Engineer: The target is a DUF2461 domain-containing protein.

Target sequence: MKSYSNISEILAFLSQLQANNNRPWFMQHKAQYDALRQAWEHDMERLIELMAQVDDQVCGLNVKNCVYRIYRDVRFSNDKSPYKNYFSGVLGKGGRHTKLSCYYVHFQPGNIILGGGIWCPDRPVLDKLRSLIDAEPDEFLKAVQPALDAGYQWDSDSLKRVPKGFDAAHPMARFLKMKEYLLLKRCPASYLDVDDWVARVAASLPVLKPMHDFLNYVFDDD

Starting nanobody, numbered sequentially along the chain: QVQLVESGGGLVRPGGSLRLSCAASGSISRFSAMGWYRQAPGKQRELVARIYALGVKRYADSVKGRFTISRDNAKNAVYLQMNSLKPEDTAVYYCNARDSYDRSKDYWGQGTQVTVSS

The two are predicted to dock like this:
């Protein structure tokens, strides 16, 4: 099977967009953007379908609720460039606004990221995550090991000291200090320069599922 | 030392309910988790439900929606409400608690028999 979108063409366009990041240039190249975006979103629909076969949280997702728009929110930035230089999306229950540990893809020139986890949980959720890791250290380590073996790496903001209520010498201190639980894999552009990049991504992301299953216990109610 | 004492097992018809109780010696701060495992004849012991701090809970897929675990911190006790019981739920149910200071150390009760039969 062959992907509809060509990642090299998307990355080349995004490089040009970054170098010419203004509305007149974007509107002049709108037809090219629309074609690349439409092909990419079609492939993201297929990625959703493949991932739904291995993770129920992905079932029935609408691609438009999973992908981020090209427009930047510049209200609080010194950089007023109106457009992102990346395509990205979240595969999680309820789409990109999900609170669960879920999957993330990010296609940017020089910065291809596959990954997932729980990004910036609020304090009550973070406290529950820490209590679960404290109580089940071996299961946590087992749950994250497949992703680590596959080249995913922790990319989590962390406290300098263990949170109040835990011993500084706690064997899980590294993870209790984390303010979020993110495993990310940075890939060279050549990784997705294949006939079917969707299949390759769908083969990689499921190693994150054991981590999602473990962390998502904090959202299970009776 | 630490002792766990289960109660509430018995014989019940399919579709019936039972409530298991487990009382533990020691303070509530001694255990980071409490819960229930079960073992049917010829099978390995399997997790049924665990409860952690802050109300975090785990359930086996086979019991989700039918069983509810709860903890009474004042009584240092854990309970398992078992509804819509099936013959497959027939097993010895063991109370389990995990040490707060040594996460490799678990404590086990003697077990209580649950039999679901017509």
């Amino acid at each position: 099977m062959k992907s509809y979108s060509n990642i090299s063409e998307i990355l080349a366009f995004l490089s040009q967009l970054q170098a010419n990041n203004n509305r007149p240039w974007f509107m002049q190249h709108k037809a090219q953007y629309d074609a690349l975006r439409q092909a990419w979103e079609h492939d993201m629909e297929r990625l959703i379908e493949l991932m739904a076969q291995v993770d129920d949280q992905v079932c029935g997702l609408n691609v438009k609720n999973c992908v981020y728009r090209i427009y930047r929110d510049v209200r609080f930035s010194n950089d007023k460039s109106p457009y992102k230089n990346y395509f990205s999306g979240v595969l999680g229950k309820g789409g990109r606004h999900t609170k669960l540990s879920c999957y993330y893809v990010h296609f940017q020139p020089g910065n291809i990221i596959l990954g997932g986890g729980i990004w910036c949980p609020d304090r009550p959720v973070l406290d529950k995550l820490r209590s679960l890791i404290d109580a089940e250290p071996d299961e946590f380590l087992k749950a994250v090991q497949p992703a680590l073996d596959a080249g995913y790496q922790w990319d989590s903001d962390s406290l300098k000291r263990v949170p109040k209520g835990f011993d500084a010498a706690h064997p899980m201190a590294r993870f209790l200090k984390m303010k979020e639980y993110l495993l990310l894999k940075r890939c060279p552009a050549s990784y997705l320069d294949v006939d079917d990049w969707v299949a390759r991504v769908a083969a990689s992301l499921p190693v994150l599922k054991p981590m999602h299953d473990f962390l998502n216990y904090v959202f299970d109610d009776d | 030392q630490v002792q766990l004492v289960e109660s509430g097992g018995g014989l019940v018809r399919p579709g019936g309910s039972l409530r298991l109780s487990c009382a533990a010696s020691g303070s509530i701060s001694r255990f980071s988790a409490m819960g229930w495992y079960r073992q049917a004849p010829g099978k390995q012991r399997e997790l049924v439900a665990r409860i952690y701090a802050l109300g975090v809970k785990r359930y086996a897929d086979s019991v989700k929606g039918r069983f509810t675990i709860s903890r009474d911190n004042a009584k240092n006790a854990v309970y398992l409400q078992m509804n819509s019981l099936k013959p497959e739920d027939t097993a010895v149910y063991y109370c389990n608690a995990r040490d707060s200071y040594d996460r490799s150390k678990d404590y086990w009760g003697q077990g209580t028999q649950v039999t679901v039969s017509s």

Analyst: Every structure here is predicted, and the binding outcomes are computed from those models rather than measured.

Engineer: The first trial makes two swaps in the binder, A53Q/D102S. What happens?

Analyst: A53, in CDR2, only grazes the target's S131, and D102, in CDR3, has no stable partner. Predicted affinity is higher, so this variant becomes the reference, the design that further swaps build on. Q53 still just brushes S131, S102 finds no lasting contact, and the binder's R103 stops packing against the target's D134. These contacts don't explain the gain. Removing a negative charge may help against an acidic surface, but neither swap can take the credit alone.

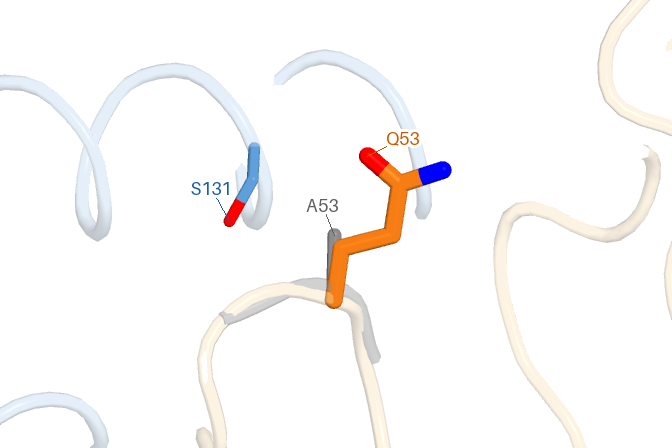
A53Q beside the target's S131, with the old side chain in gray, the new one in orange and the target residue in blue. The close-ups each come from a single predicted structure, whose polar contacts are dashed; the text counts only contacts that most of the models share.

Engineer: What about R58S, in CDR2?

Analyst: R58 forms a salt bridge with the target's E139 and lies against its Y217. The variant is predicted to bind far more weakly and is dropped. No reliable bound arrangement emerges, probably because serine has neither the charge nor the reach to pair with the glutamate.

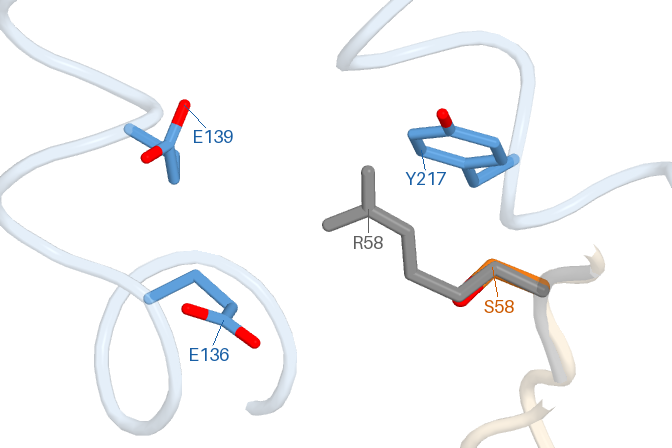
R58S with the target's E136, E139 and Y217.

Engineer: How does S104R fare?

Analyst: S104, in CDR3, has no consistent contact with the target. The swap is predicted to be tolerated, with no clear gain, so the reference keeps serine. R104 does form a salt bridge with the target's D138. That pairing may only repay the cost of desolvating and ordering a long side chain.

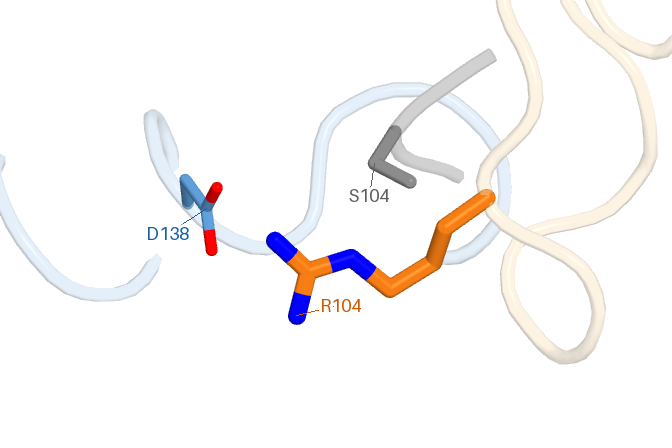
S104R with the target's D138.

Engineer: And Q53D/L54A, both in CDR2?

Analyst: Q53 skims the target's S131, while L54 rests on its D127 and K128. Predicted affinity is about the same, and neither swap is kept. A54 retains both of leucine's partners. D53 sits near the like charge of the target's D134, while the binder's S100 gains a hydrogen bond to that aspartate. The repulsion and the new bond may offset each other.

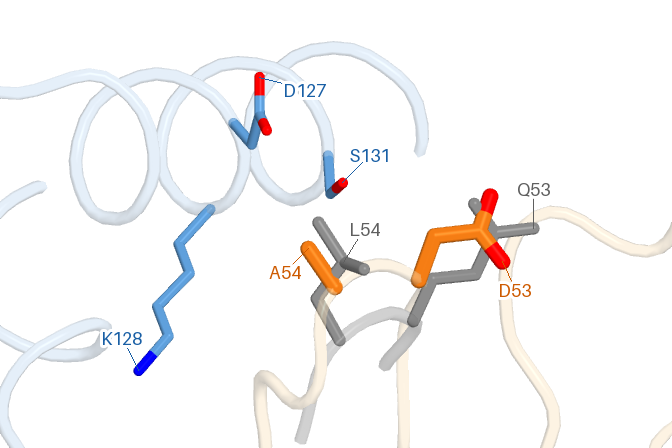
Q53D/L54A with the target's D127, K128 and S131.

Engineer: What does R50D do?

Analyst: R50, in CDR2, makes a salt bridge with the target's E136. Reversing its charge is predicted to be severely damaging, and the reference stands. The complex can no longer be modelled with confidence. The likely cause is that aspartate removes an attraction and puts a negative charge near the glutamate.

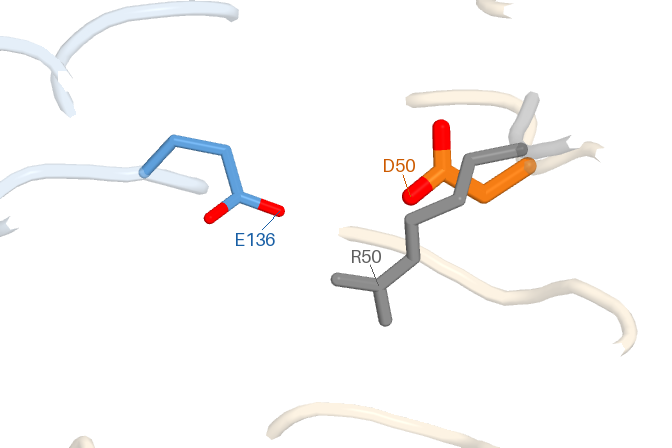
R50D with the target's E136.

Engineer: What if L54A is made alone?

Analyst: This trims the leucine that leans on the target's D127 and K128. Predicted binding is essentially unchanged, so leucine stays. Alanine touches the same pair, and the backbone of the binder's Q53 picks up a hydrogen bond to the target's S131. Leucine's extra bulk seems to contribute little.

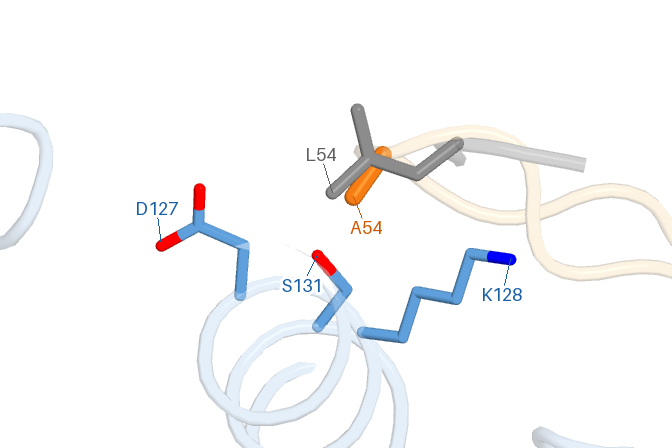
L54A with the target's D127, K128 and S131.

Engineer: The next trial is S32L/K57V. How does it turn out?

Analyst: S32, in CDR1, sits against the target's A135. K57, in CDR2, packs against the target's D222 and forms a salt bridge with it. Predicted affinity is far lower, and the pair is discarded. There is no trustworthy pose to inspect. Leucine might crowd A135, or valine might cost a useful charge interaction, but this trial cannot separate the two.

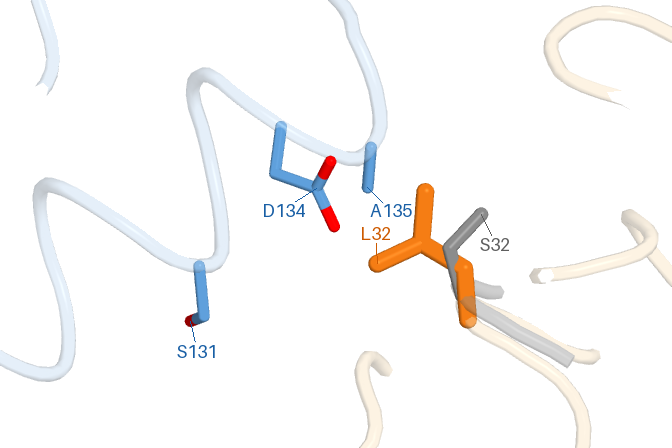
S32L laid onto the earlier design's pose, with the target's S131, D134 and A135.

Engineer: Back at position 58, what about R58L?

Analyst: The reference's arginine pairs with the target's E139 and rests against Y217. With leucine, the binder is predicted to bind much more weakly, so arginine remains. The model finds no convincing placement. Leucine could in principle pack against a tyrosine, which suggests that nonpolar contact cannot replace the charged tip.

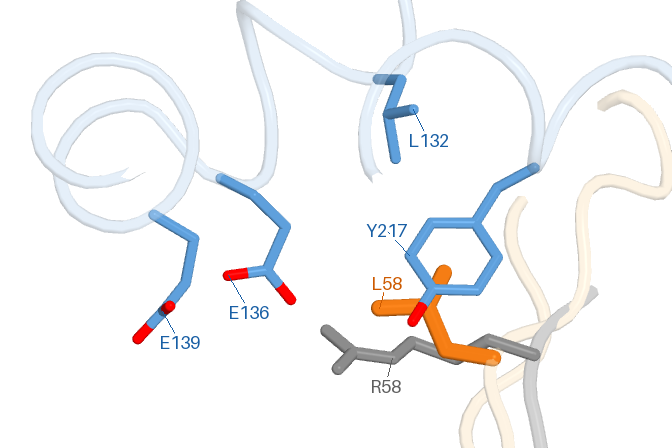
R58L with the target's L132, E136, E139 and Y217.

Engineer: What comes of V56W?

Analyst: V56, in CDR2, nestles against the target's K128 and V218. Predicted affinity is lower, and valine is retained. Tryptophan keeps those partners and adds the target's L132 and Y217. Elsewhere, the binder's L54 now touches the target's S131, while its K57 loses the salt bridge to D222. The large ring may shift the loop into a poorer fit despite touching more of the target.

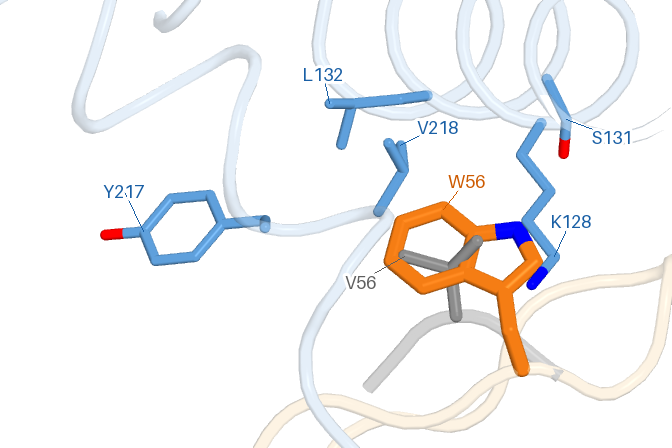
V56W with the target's K128, S131, L132, Y217 and V218.

Engineer: And S32A?

Analyst: S32 is the CDR1 residue against the target's A135. The swap is predicted to be advantageous and joins A53Q/D102S in the reference. A32 keeps that contact, and new ones appear in CDR3. The binder's S100 hydrogen-bonds to the target's D134, and its Y101 makes a backbone-to-backbone hydrogen bond with D134 and packs against P137. A small nonpolar side chain probably suits the methyl group of A135 better than a hydroxyl does, and may let CDR3 settle closer.

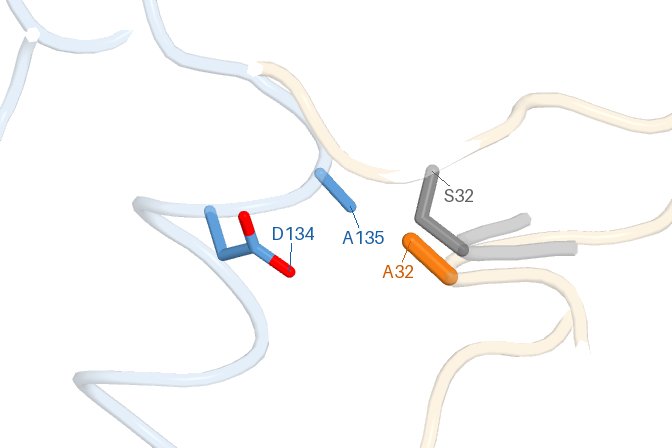
S32A with the target's D134 and A135.

Engineer: How does R58Y do on this reference?

Analyst: Here R58 forms salt bridges with the target's E136 and E139, and both packs against and hydrogen-bonds to Y217. Tyrosine is predicted to be very damaging and is not adopted. The binding geometry becomes uncertain. Its ring and hydroxyl offer packing and hydrogen bonding, but presumably cannot stand in for a positive charge between the glutamates.

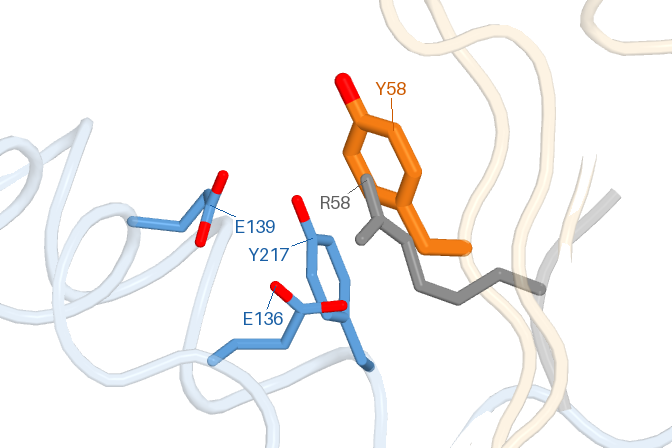
R58Y with the target's E136, E139 and Y217.

Engineer: And R58P?

Analyst: It replaces the same arginine, with its links to the target's E136, E139 and Y217. Predicted affinity falls steeply, leaving the reference as it is. No dependable pose results. Proline removes the charge and may also distort the local backbone, though the other swaps here suggest that losing arginine is enough.

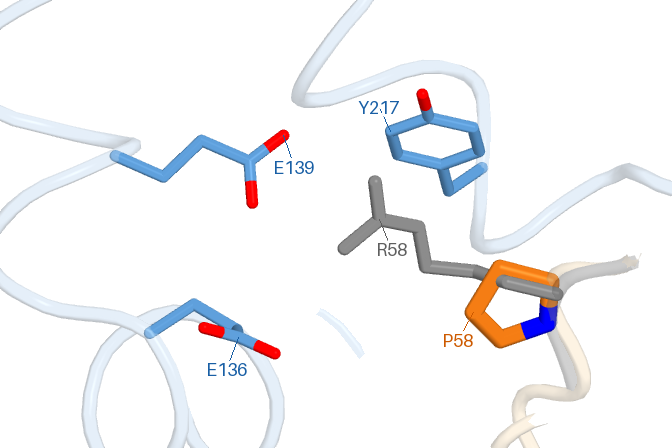
R58P laid onto the earlier design's pose, with the target's E136, E139 and Y217.

Engineer: What happens with L54N/S100Q?

Analyst: L54 lies on the target's D127 and K128, and S100 hydrogen-bonds to its D134. This variant is predicted to bind far more weakly and is set aside. Its position on the target is unresolved. Since alanine is tolerated at 54, one suspect is the longer glutamine fitting poorly beside D134. Asparagine could bring its own penalty, however, and neither swap is tested alone.

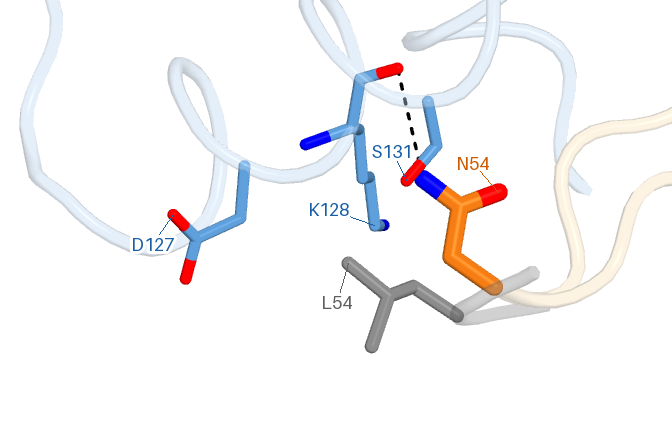
L54N with the target's D127, K128 and S131.

Engineer: What about Y101S, in CDR3?

Analyst: Y101 hydrogen-bonds to the target's D134 through its backbone and packs against P137, H170, P171 and M172. The serine variant is predicted to bind more tightly and becomes the reference. S101 keeps the backbone bonds and the P137 contact. It gives up the remaining packing but adds hydrogen bonds to the backbone and side chain of D134, and to H170. A hydroxyl close to the main chain appears to serve this polar spot better than a broad ring.

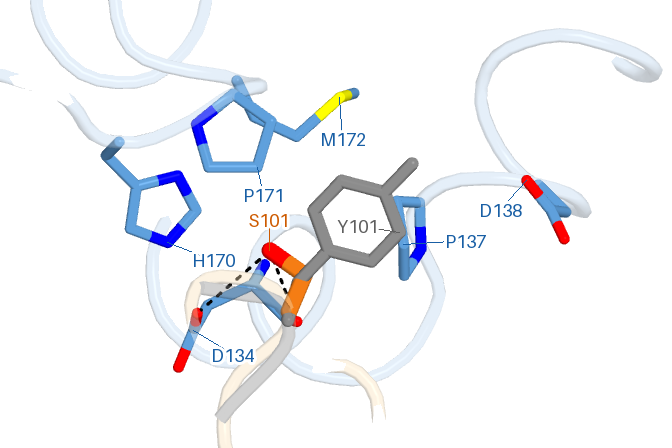
Y101S with the target's D134, P137, D138, H170, P171 and M172.

Engineer: How does K57R/R58M compare?

Analyst: In this reference, K57 touches the target's D222 without a salt bridge, and R58 still engages E136, E139 and Y217. Predicted affinity is much lower, so neither swap carries forward. R57 gains a salt bridge to D222, and M58 packs against the target's L132, F214 and Y217, but position 58's salt bridges are gone. The binder's S101 also loses a backbone hydrogen bond to D134, and its S102 loses contact with the target's H170. R58M is not isolated here, though the other swaps at 58 make it the likelier cause.

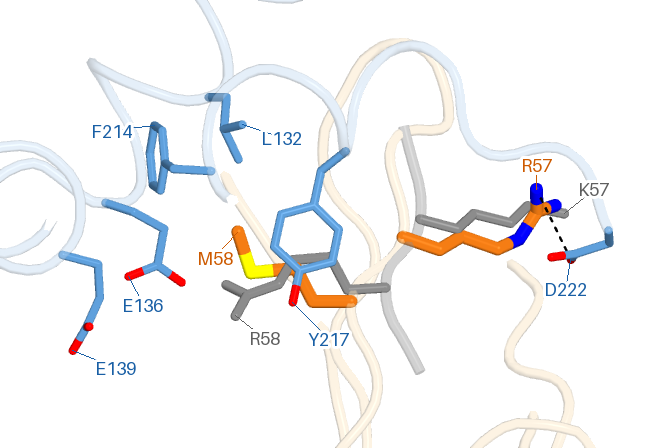
K57R/R58M with the target's L132, E136, E139, F214, Y217 and D222.

Engineer: And L54R?

Analyst: L54 still sits against the target's D127 and K128. Arginine is predicted to be tolerated, with about the same affinity, and the reference is unchanged. R54 preserves the packing and adds a salt bridge to D127. The neighboring positive charge of K128 may cancel the benefit.

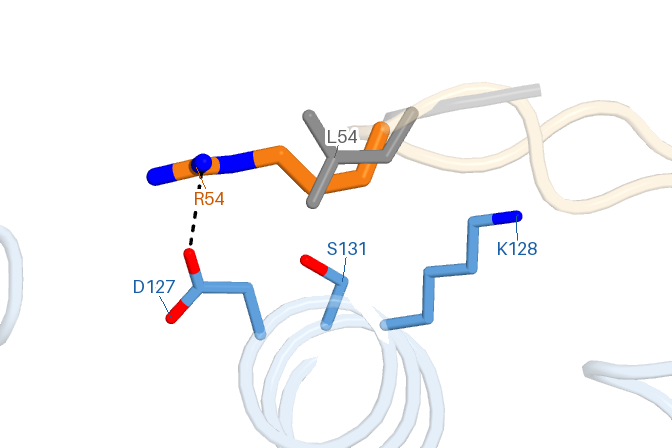
L54R with the target's D127, K128 and S131.

Engineer: Which design is best overall?

Analyst: The one carrying S32A/A53Q/Y101S/D102S. It is predicted to bind far more tightly than the starting nanobody, and its interface is modelled with confidence.

Final sequence: QVQLVESGGGLVRPGGSLRLSCAASGSISRFAAMGWYRQAPGKQRELVARIYQLGVKRYADSVKGRFTISRDNAKNAVYLQMNSLKPEDTAVYYCNARDSSSRSKDYWGQGTQVTVSS

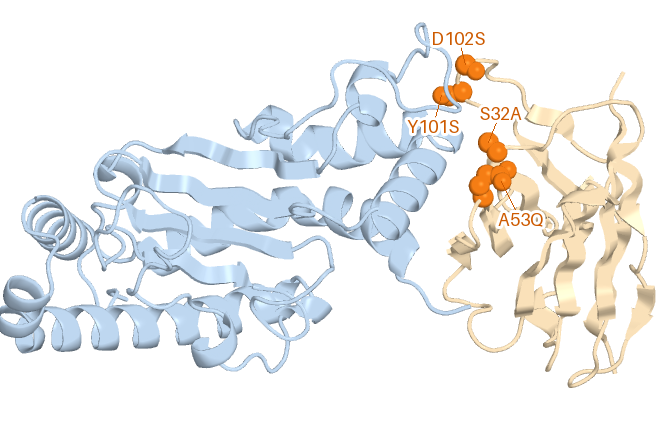
The whole final complex, with the target in pale blue, the binder in pale orange and the side chains that differ from the start as orange spheres.

Engineer: So what does this target want from a binder?

Analyst: The predictions favor positive charge facing the target's E136 and E139, supplied by the binder's R50 and R58. The binder's Y52 and R98 also engage E136 and A135, although no trial tests them. Around that core, small side chains are favored: alanine at 32 against the target's A135, and serine at 101 to hydrogen-bond with its D134 and H170, flanked by S100 and S102. At 56, compact valine is preferred to tryptophan.

Position 54 accepts leucine, alanine or arginine, and added salt bridges from 54 or 104 bring no clear predicted gain. The models argue against replacing R58, making position 50 acidic or putting a bulky ring at 56. They also disfavor S32L/K57V and L54N/S100Q, though only as pairs.